# Shaping a nanobody against a DUF2007 protein

How can a few loops grip a surface that mixes acidic helices with partly greasy strands? Burying a polar group costs it its water, so a binder must offer partners in return while fitting closely around nonpolar side chains. The target here is a DUF2007 domain-containing protein from the Parcubacteria group, possibly a single domain of it.

Target sequence: MSENNKDLVFLKNFATYNEAELEQDLLEKYCIKSVIQKGDIASIVDFVGHIGEANLLVTQKDYQKAKEILEIK

Starting nanobody: QVQLQESGGGLVQAGGSLRLSCTASGRTFSRLSMGWFRQAPGKEREFVATVDSLGLVTDYADSVKGRFTISRDNAKNTVYLQMNSLKPEDTAVYYCAADRSFGSRSPEEYDYWGQGTQVTVSS

Folding the sequences together gives this model.
């Protein structure tokens, strides 16, 4: 169960890179590393949920804590 | 406003090795994905390797898998390309590239580029 703690997982989609960077700054204050991935325009099937410019990713290990910090339901 | 400087290029015999380095200005390096691209005369710039900002995910062009290794040292603001078992077809100008997002095989996704370093592999 814990052997995949270094895998990157999707946390939240943001309309702009700057918004993603601000949340990355917040996570960094709690010592949570994150990566920004460009949004995938080819994922039109999820048009409402994931069409922003930037996806914020965290490690599997940090996923639950990151959700709590960013108040993601 | 990230400046990238490559070094370590040169002339080497086929079968030899070189290690390229790319040093970035500023402390934002730890948030940058890094890539290596190359361009031979008369050809389009092609993808060589990329590594994410955390050093967790790497990707390689098929032509270099098993021979080249990308790595990074965030304390030194440096990305490396270890090139082993070099072939004449590896001859090119090698470019370091950086982007604020996850690494990509597409050069147009990278916002920052170095000036390039020449690698020449003689037979």
């Amino acid at each position: 169960m814990s052997e995949n703690n270094k895998d990157l997982v999707f946390l939240k989609n943001f309309a702009t890179y700057n918004e993603a960077e601000l949340e990355q700054d917040l996570l960094e204050k709690y010592c949570i590393k994150s990566v920004i991935q460009k949004g995938d325009i080819a994922s039109i099937v999820d048009f409402v949920g994931h069409i922003g410019e930037a996806n914020l990713l965290v490690t599997q290990k940090d996923y639950q804590k990151a959700k709590e910090i960013l108040e993601i339901k | 406003q990230v400046q990238l400087q490559e070094s370590g290029g040169g002339l080497v015999q086929a079968g030899g090795s070189l290690r390229l380095s790319c040093t970035a200005s500023g402390r934002t390096f730890s948030r940058l994905s890094m890539g290596w691209f190359r361009q031979a005369p008369g050809k389009e710039r092609e993808f060589v390797a990329t590594v994410d900002s955390l050093g967790l995910v790497t990707d390689y062009a098929d032509s270099v898998k098993g021979r080249f290794t990308i790595s990074r040292d965030n304390a030194k603001n440096t990305v490396y390309l270890q090139m082993n078992s070099l072939k004449p077809e590896d001859t090119a100008v090698y470019y370091c590239a950086a982007d604020r997002s996850f690494g990509s095989r597409s050069p147009e996704e990278y916002d920052y580029w170095g000036q390039g370093t020449q690698v020449t592999v003689s037979s």

Every structure and binding verdict below comes from computation, not measurement. Numbering is sequential along each chain, not by an antibody scheme. All mutations are in the nanobody, and each mutant is built from and compared with the best design so far.

## Mutant 1

What is the predicted binding consequence of Phe102Leu + Glu109Gly, both in CDR3?

Result: Greatly enhanced binding is predicted, and both mutations are kept. The starting nanobody has no reliable placement. Now Leu102 nestles against target Val35, Gln37, Ser43, Ile44 and Val45 and hydrogen-bonds to Ile36, backbone to backbone. Gly109 only grazes target Ile41. Better fit or a freer loop could be responsible.

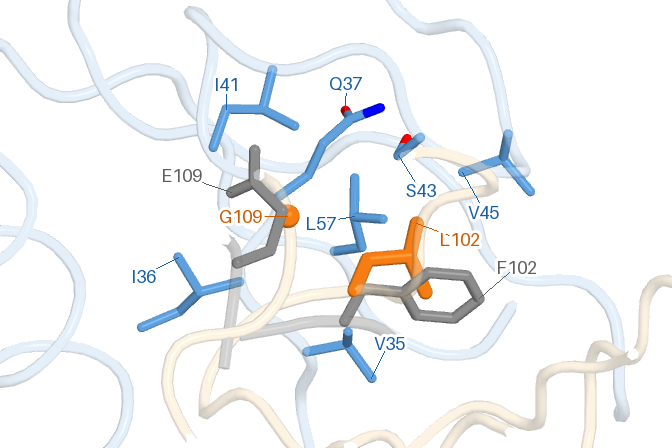
Phe102Leu + Glu109Gly near target Val35, Ile36, Gln37 and Ile41, with old side chains gray, new ones orange and target residues blue. Dashes in these pictures mark polar contacts in a single prediction; the text follows the consensus of the predictions, so the two can differ.

## Mutant 2

Is complex formation favoured or disfavoured by Ser101Met + Leu102Tyr in CDR3?

Result: Favoured in the model, and both carry forward. Ser101 touched only target Lys38, whereas the long, flexible methionine also reaches Tyr17, Ile36, Gln37, Glu53 and Ala54, probably filling space that serine left empty. Tyr102 gives up leucine's packing but pairs its backbone with both target Ile36 and Lys38.

The nanobody also shifts. Its Thr50 and Val57 leave the target's Ile44 region, Arg31 gains a salt bridge to target Glu21, and Asp52 and Leu54 meet target Val35 and Ser34, respectively.

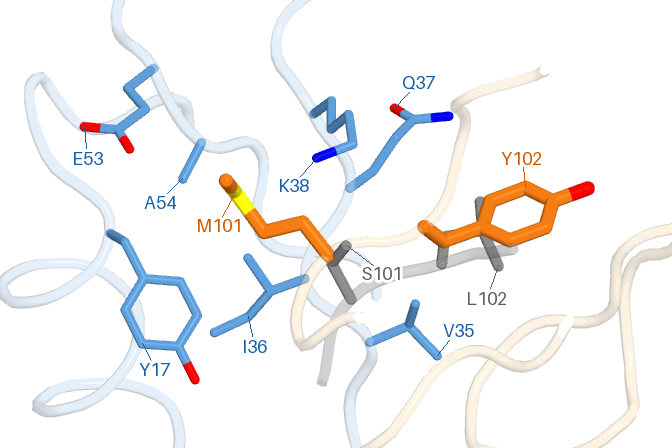
Ser101Met + Leu102Tyr beside target Tyr17, Ile36, Gln37 and Lys38.

## Mutant 3

What is Val57Glu + Tyr102Leu likely to do to binding?

Result: Likely diminish it sharply, so the pair is dropped. In CDR2, Glu57 still touches target Leu8, but sets a charge beside that nonpolar residue. Leu102 rests against target Val35 and Gln37 yet loses the backbone bond to Lys38. The nanobody's Asp99 also loses its salt bridge to that lysine, and its Asp52 and Leu54 contacts lapse, suggesting a wider loosening.

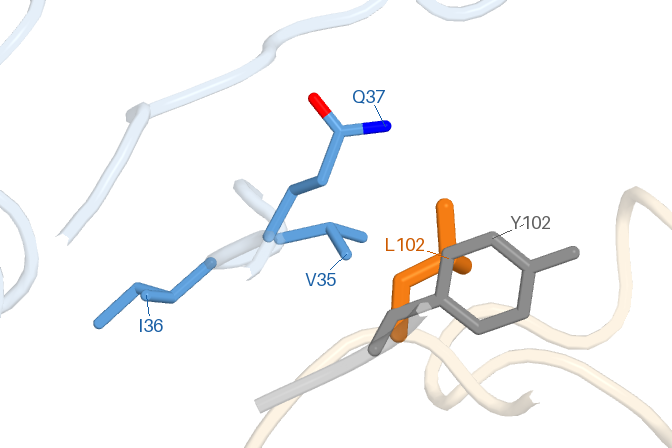
Tyr102Leu beside target Val35, Ile36 and Gln37.

## Mutant 4

Is Ser53Arg + Asp99Ile expected to enhance or reduce affinity?

Result: Expected to reduce it greatly, and neither is kept. No dependable complex emerges. Ser53 in CDR2 only brushed target Ser34 and Val35, where arginine needs much more room. In CDR3, isoleucine cannot replace Asp99's salt bridge to target Lys38.

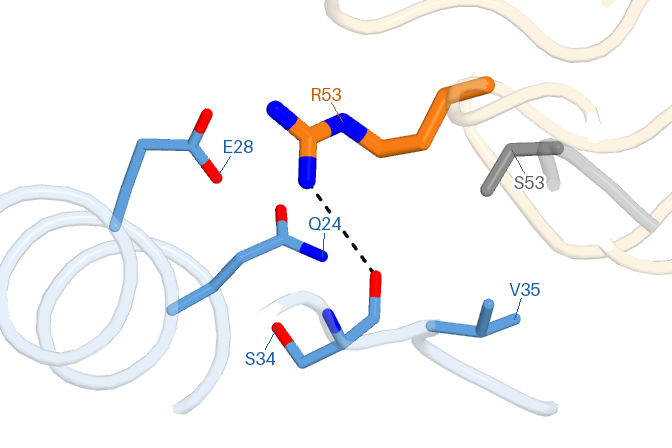
Ser53Arg near target Glu28, Ser34 and Val35.

## Mutant 5

How does predicted binding respond to Ser53Arg + Leu56Asn in CDR2?

Result: It falls steeply, and the mutant is set aside. Arg53 gains a salt bridge to target Glu28 and a hydrogen bond to the Ser34 backbone. However, the nanobody's Arg31 loses Glu28 and Gln24, so the arginines may compete. Polar Asn56 merely skims target Lys6, Leu8 and their neighbours, where leucine fitted closely.

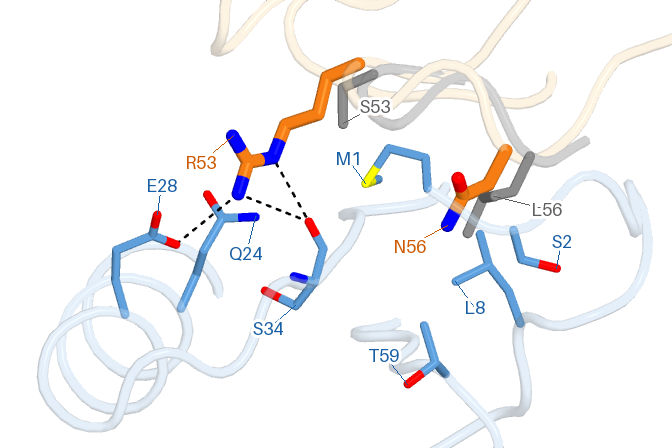
Ser53Arg + Leu56Asn near target Leu8, Gln24, Glu28 and Ser34.

## Mutant 6

Does Leu56Glu + Gly109Tyr favour or disfavour the complex?

Result: The model strongly disfavours it, so neither stays. The nanobody has no trustworthy position. Glutamate puts a charge where Leu56 lay against target Lys6 and Leu8. Gly109 offered a backbone hydrogen bond to target Lys38, and bulky tyrosine may disturb that arrangement.

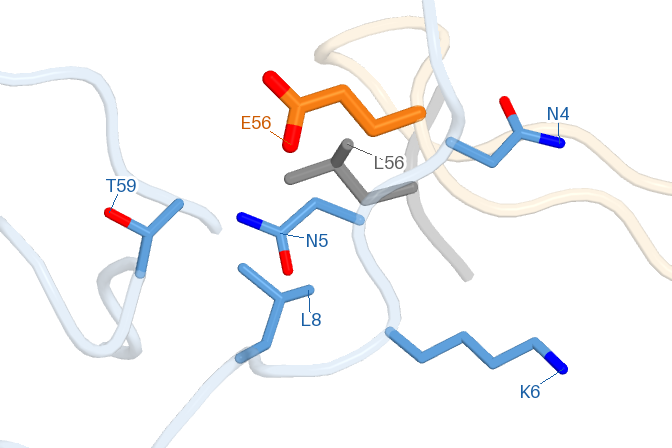
Leu56Glu near target Lys6, Leu8 and Thr59.

## Mutant 7

What is the likely effect of Arg31His + Leu56Ile on binding?

Result: Likely almost none, and the best design so far stands. Arg31 in CDR1 formed salt bridges with target Glu21, Asp25 and Glu28 and hydrogen-bonded to Gln24. His31 keeps only Glu28, through a hydrogen bond and close contact. Ile56 loses target Lys6 but still covers Leu8. Perhaps those salt bridges add little, since water competes for exposed charges.

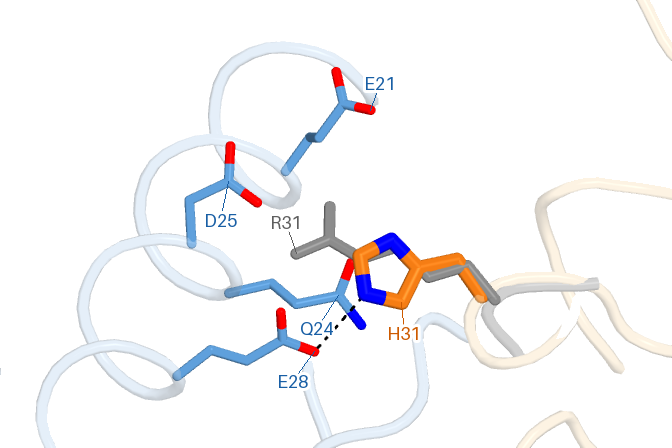
Arg31His facing target Glu21, Gln24, Asp25 and Glu28.

## Mutant 8

Should Asp52Leu + Tyr102Asn raise or lower affinity?

Result: It is expected to lower it greatly and is discarded. No credible pose remains. Asp52 in CDR2 leaned on target Val35, seemingly a suitable neighbour for leucine. Tyr102 bonded to the target through backbone atoms that asparagine also has. These contacts alone do not explain the loss.

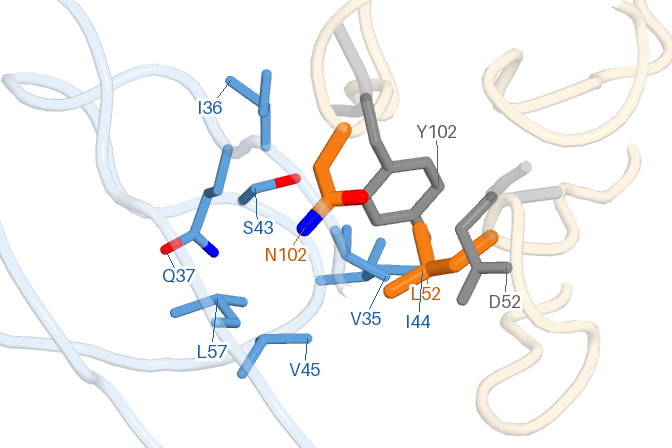
Asp52Leu + Tyr102Asn near target Val35, Ile36 and Gln37.

## Mutant 9

What does Ser53Thr + Tyr102Met mean for predicted binding?

Result: A large reduction, and neither mutation is retained. The complex becomes uncertain. Threonine adds just a methyl group near target Ser34 and Val35, while methionine replaces a rigid ring with a flexible chain. Tyrosine may help hold CDR3 in shape for pairing with target Ile36 and Lys38.

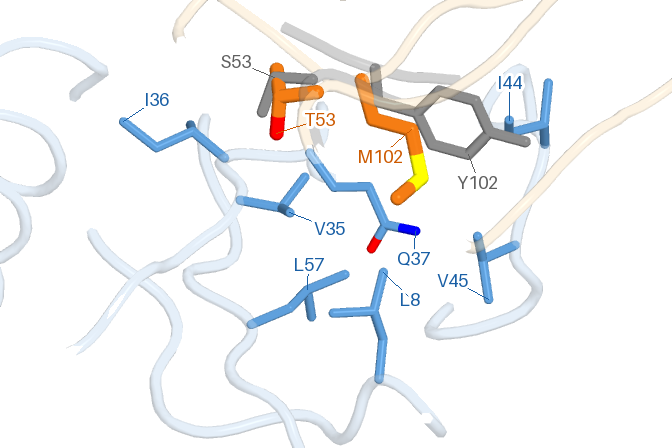
Ser53Thr + Tyr102Met near target Val35, Ile36 and Gln37.

## Mutant 10

Is association favoured or disfavoured by Arg31Ile + Ser104Pro?

Result: Strongly disfavoured in the model, so both are dropped. Ile31 touches target Gln24 and Glu28 but can form neither salt bridges nor side-chain hydrogen bonds. Pro104 in CDR3 contacts target Lys38, as serine did, but constrains the backbone. The pose shifts, bringing nanobody Ser53 and Arg100 into hydrogen bonds with the backbones of target Ser34 and Glu21. These apparently cannot offset the lost Asp99 salt bridge and the lost Leu54 and Val57 contacts.

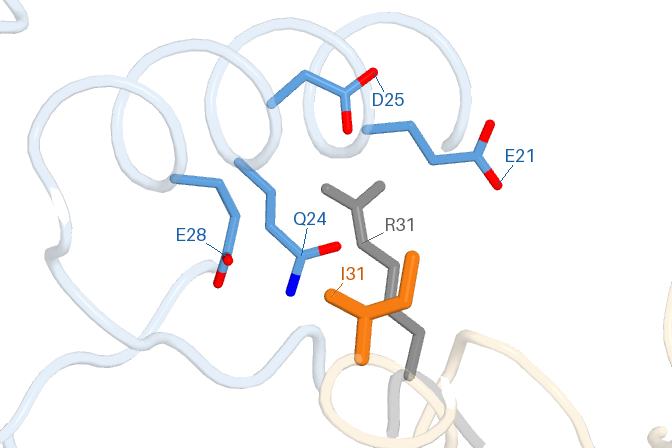
Arg31Ile facing target Glu21, Gln24, Asp25 and Glu28.

## Mutant 11

What is Ser53Gln + Val57Ser likely to do to binding?

Result: Likely enhance it, and the pair becomes part of the best design so far. Where serine hardly reached the target, Gln53 lies against Val35 and hydrogen-bonds to the Ile36 backbone. Ser57 largely withdraws from target Leu8. Glutamine's reach and neutral amide offer the likelier explanation, though neither mutation is tested alone.

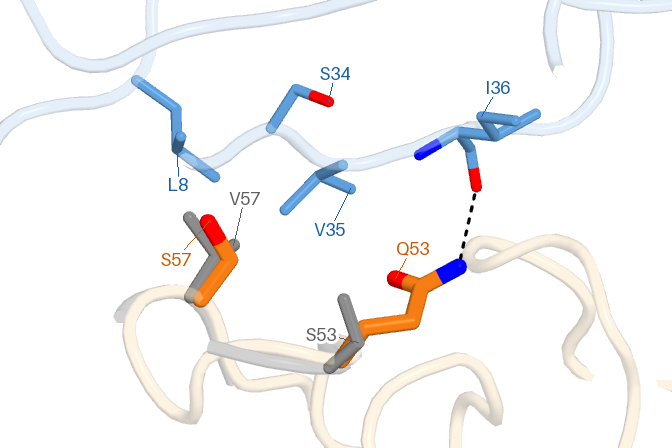
Ser53Gln + Val57Ser near target Leu8, Ser34, Val35 and Ile36.

## Mutant 12

Is Asp52Tyr + Arg100Phe expected to strengthen or weaken binding?

Result: Expected to weaken it greatly, so it goes no further. The model cannot place the nanobody reliably. Tyrosine may crowd target Val35, which Asp52 touched. Arg100 in CDR3 lay against target Tyr17, and phenylalanine removes a positive charge near that acidic helix.

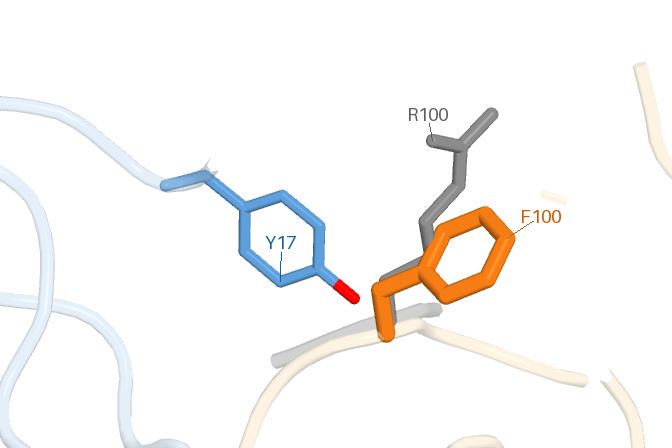
Arg100Phe beside target Tyr17.

## Mutant 13

What is the predicted consequence of Gln53Val + Arg100Phe?

Result: Much reduced binding, and both are rejected. No convincing complex forms. Valine lacks the amide that bonded to target Ile36, and Phe100 again replaces the arginine beside target Tyr17. The repeat casts suspicion on Phe100 without isolating it.

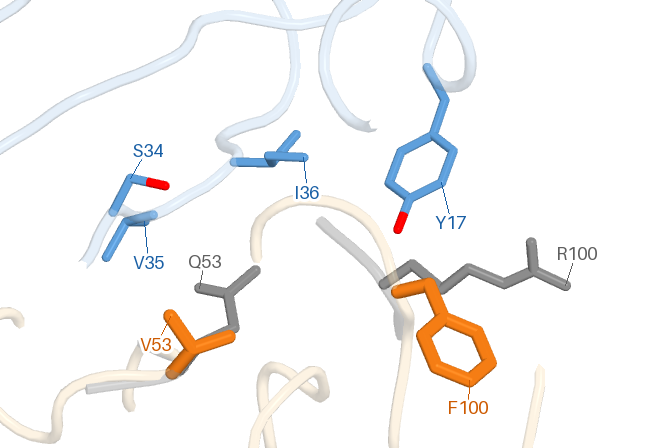
Gln53Val + Arg100Phe laid onto the earlier design's pose, near target Tyr17, Val35 and Ile36.

## Mutant 14

Does Leu56Ile + Tyr102Ile help or hinder complex formation?

Result: It is predicted to hinder it severely and is not kept. Ile56 preserves the contact with target Leu8. Ile102 touches target Val35 and Gln37 and retains the backbone bond to Ile36, but loses the one to Lys38. Nanobody Asp99 and Ser104 also release Lys38, and Asp52 leaves Val35. Because Ile56 was tolerated in mutant 7, position 102 is the likelier cause.

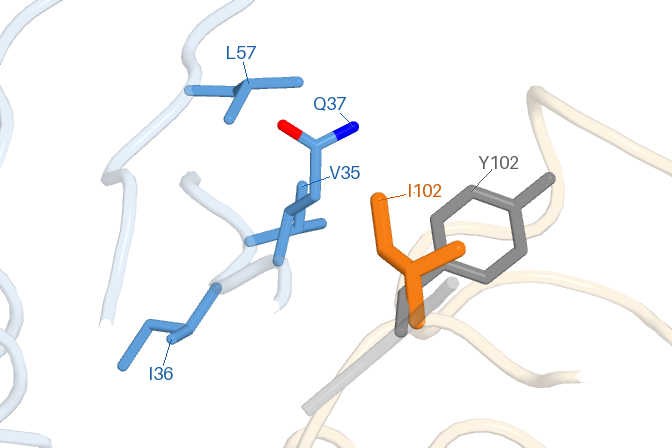
Tyr102Ile beside target Val35, Ile36 and Gln37.

## Mutant 15

How is Gln53Asp + Met101Ile likely to affect binding?

Result: Likely diminish it greatly, so neither carries forward. Asp53 still touches target Val35 but loses the hydrogen bond to Ile36. Shorter, branched Ile101 keeps target Tyr17, Ile36 and Lys38 but no longer reaches Gln37, Glu53 or Ala54. Nanobody Arg100 replaces Arg31 as the partner of target Glu21, and Asp99 loses Lys38. Both new side chains may be too short.

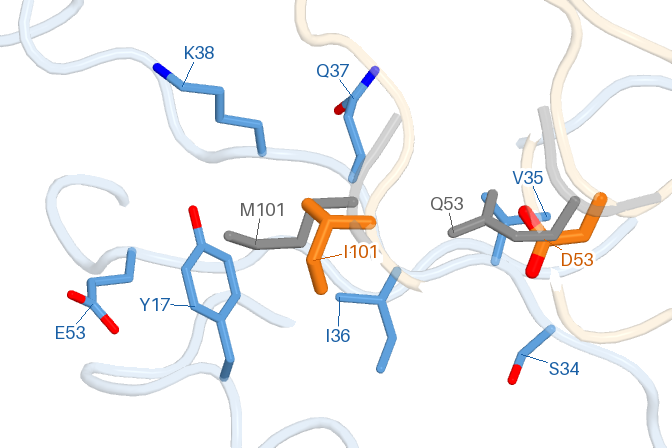
Gln53Asp + Met101Ile near target Tyr17, Val35, Ile36 and Lys38.

## Mutant 16

Is Arg31Ile + Leu56Asp expected to be affinity-enhancing or affinity-reducing?

Result: Expected to be strongly reducing, and the pair is dropped. No reliable placement survives. Isoleucine removes Arg31's pairing with target Glu21, Asp25 and Glu28, while aspartate brings a charge to Leu56's spot beside target Leu8. Both plausibly mismatch their surroundings.

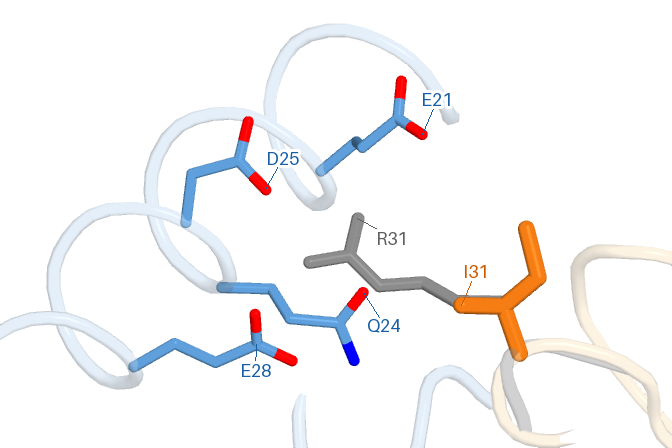
Arg31Ile laid onto the earlier design's pose, facing target Glu21, Gln24, Asp25 and Glu28.

## What does this target want from a binder?

The best design overall is mutant 11, carrying Ser53Gln + Val57Ser + Ser101Met + Phe102Tyr + Glu109Gly. It has a confidently modelled interface and is predicted to bind far better than the start.

Final nanobody: QVQLQESGGGLVQAGGSLRLSCTASGRTFSRLSMGWFRQAPGKEREFVATVDQLGLSTDYADSVKGRFTISRDNAKNTVYLQMNSLKPEDTAVYYCAADRMYGSRSPEGYDYWGQGTQVTVSS

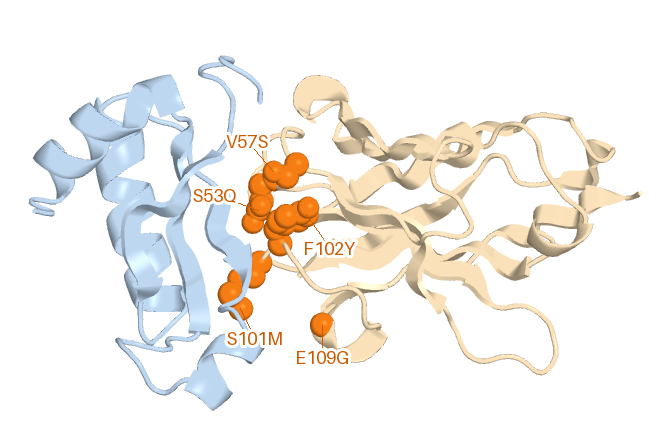
The final complex, with the target pale blue, the nanobody pale orange and side chains that differ from the start as orange spheres.

Mutations always came in pairs, so single-position preferences are inferences. The predictions favour a grip on the target strand from Val35 to Lys38. In CDR3, that means long, nonpolar Met101 reaching across to target Tyr17, and Tyr102 pairing its backbone with target Ile36 and Lys38. Acidic Asp99, small Ser104 and Gly109 surround that lysine, while Arg100 rests against Tyr17.

In CDR2, they favour a long, neutral hydrogen-bonding residue at 53, compact Asp52 beside target Val35, Leu54 along target Lys33 to Val35, and leucine or isoleucine at 56 against target Leu8. Position 57 accepts serine. In CDR1, arginine or histidine at 31 suits the acidic helix.

The predictions argue against polar or acidic residues at 56, isoleucine at 31, phenylalanine at 100 and replacing Tyr102. They also disfavour changes that loosen the hold on target Lys38, even when new contacts appear elsewhere.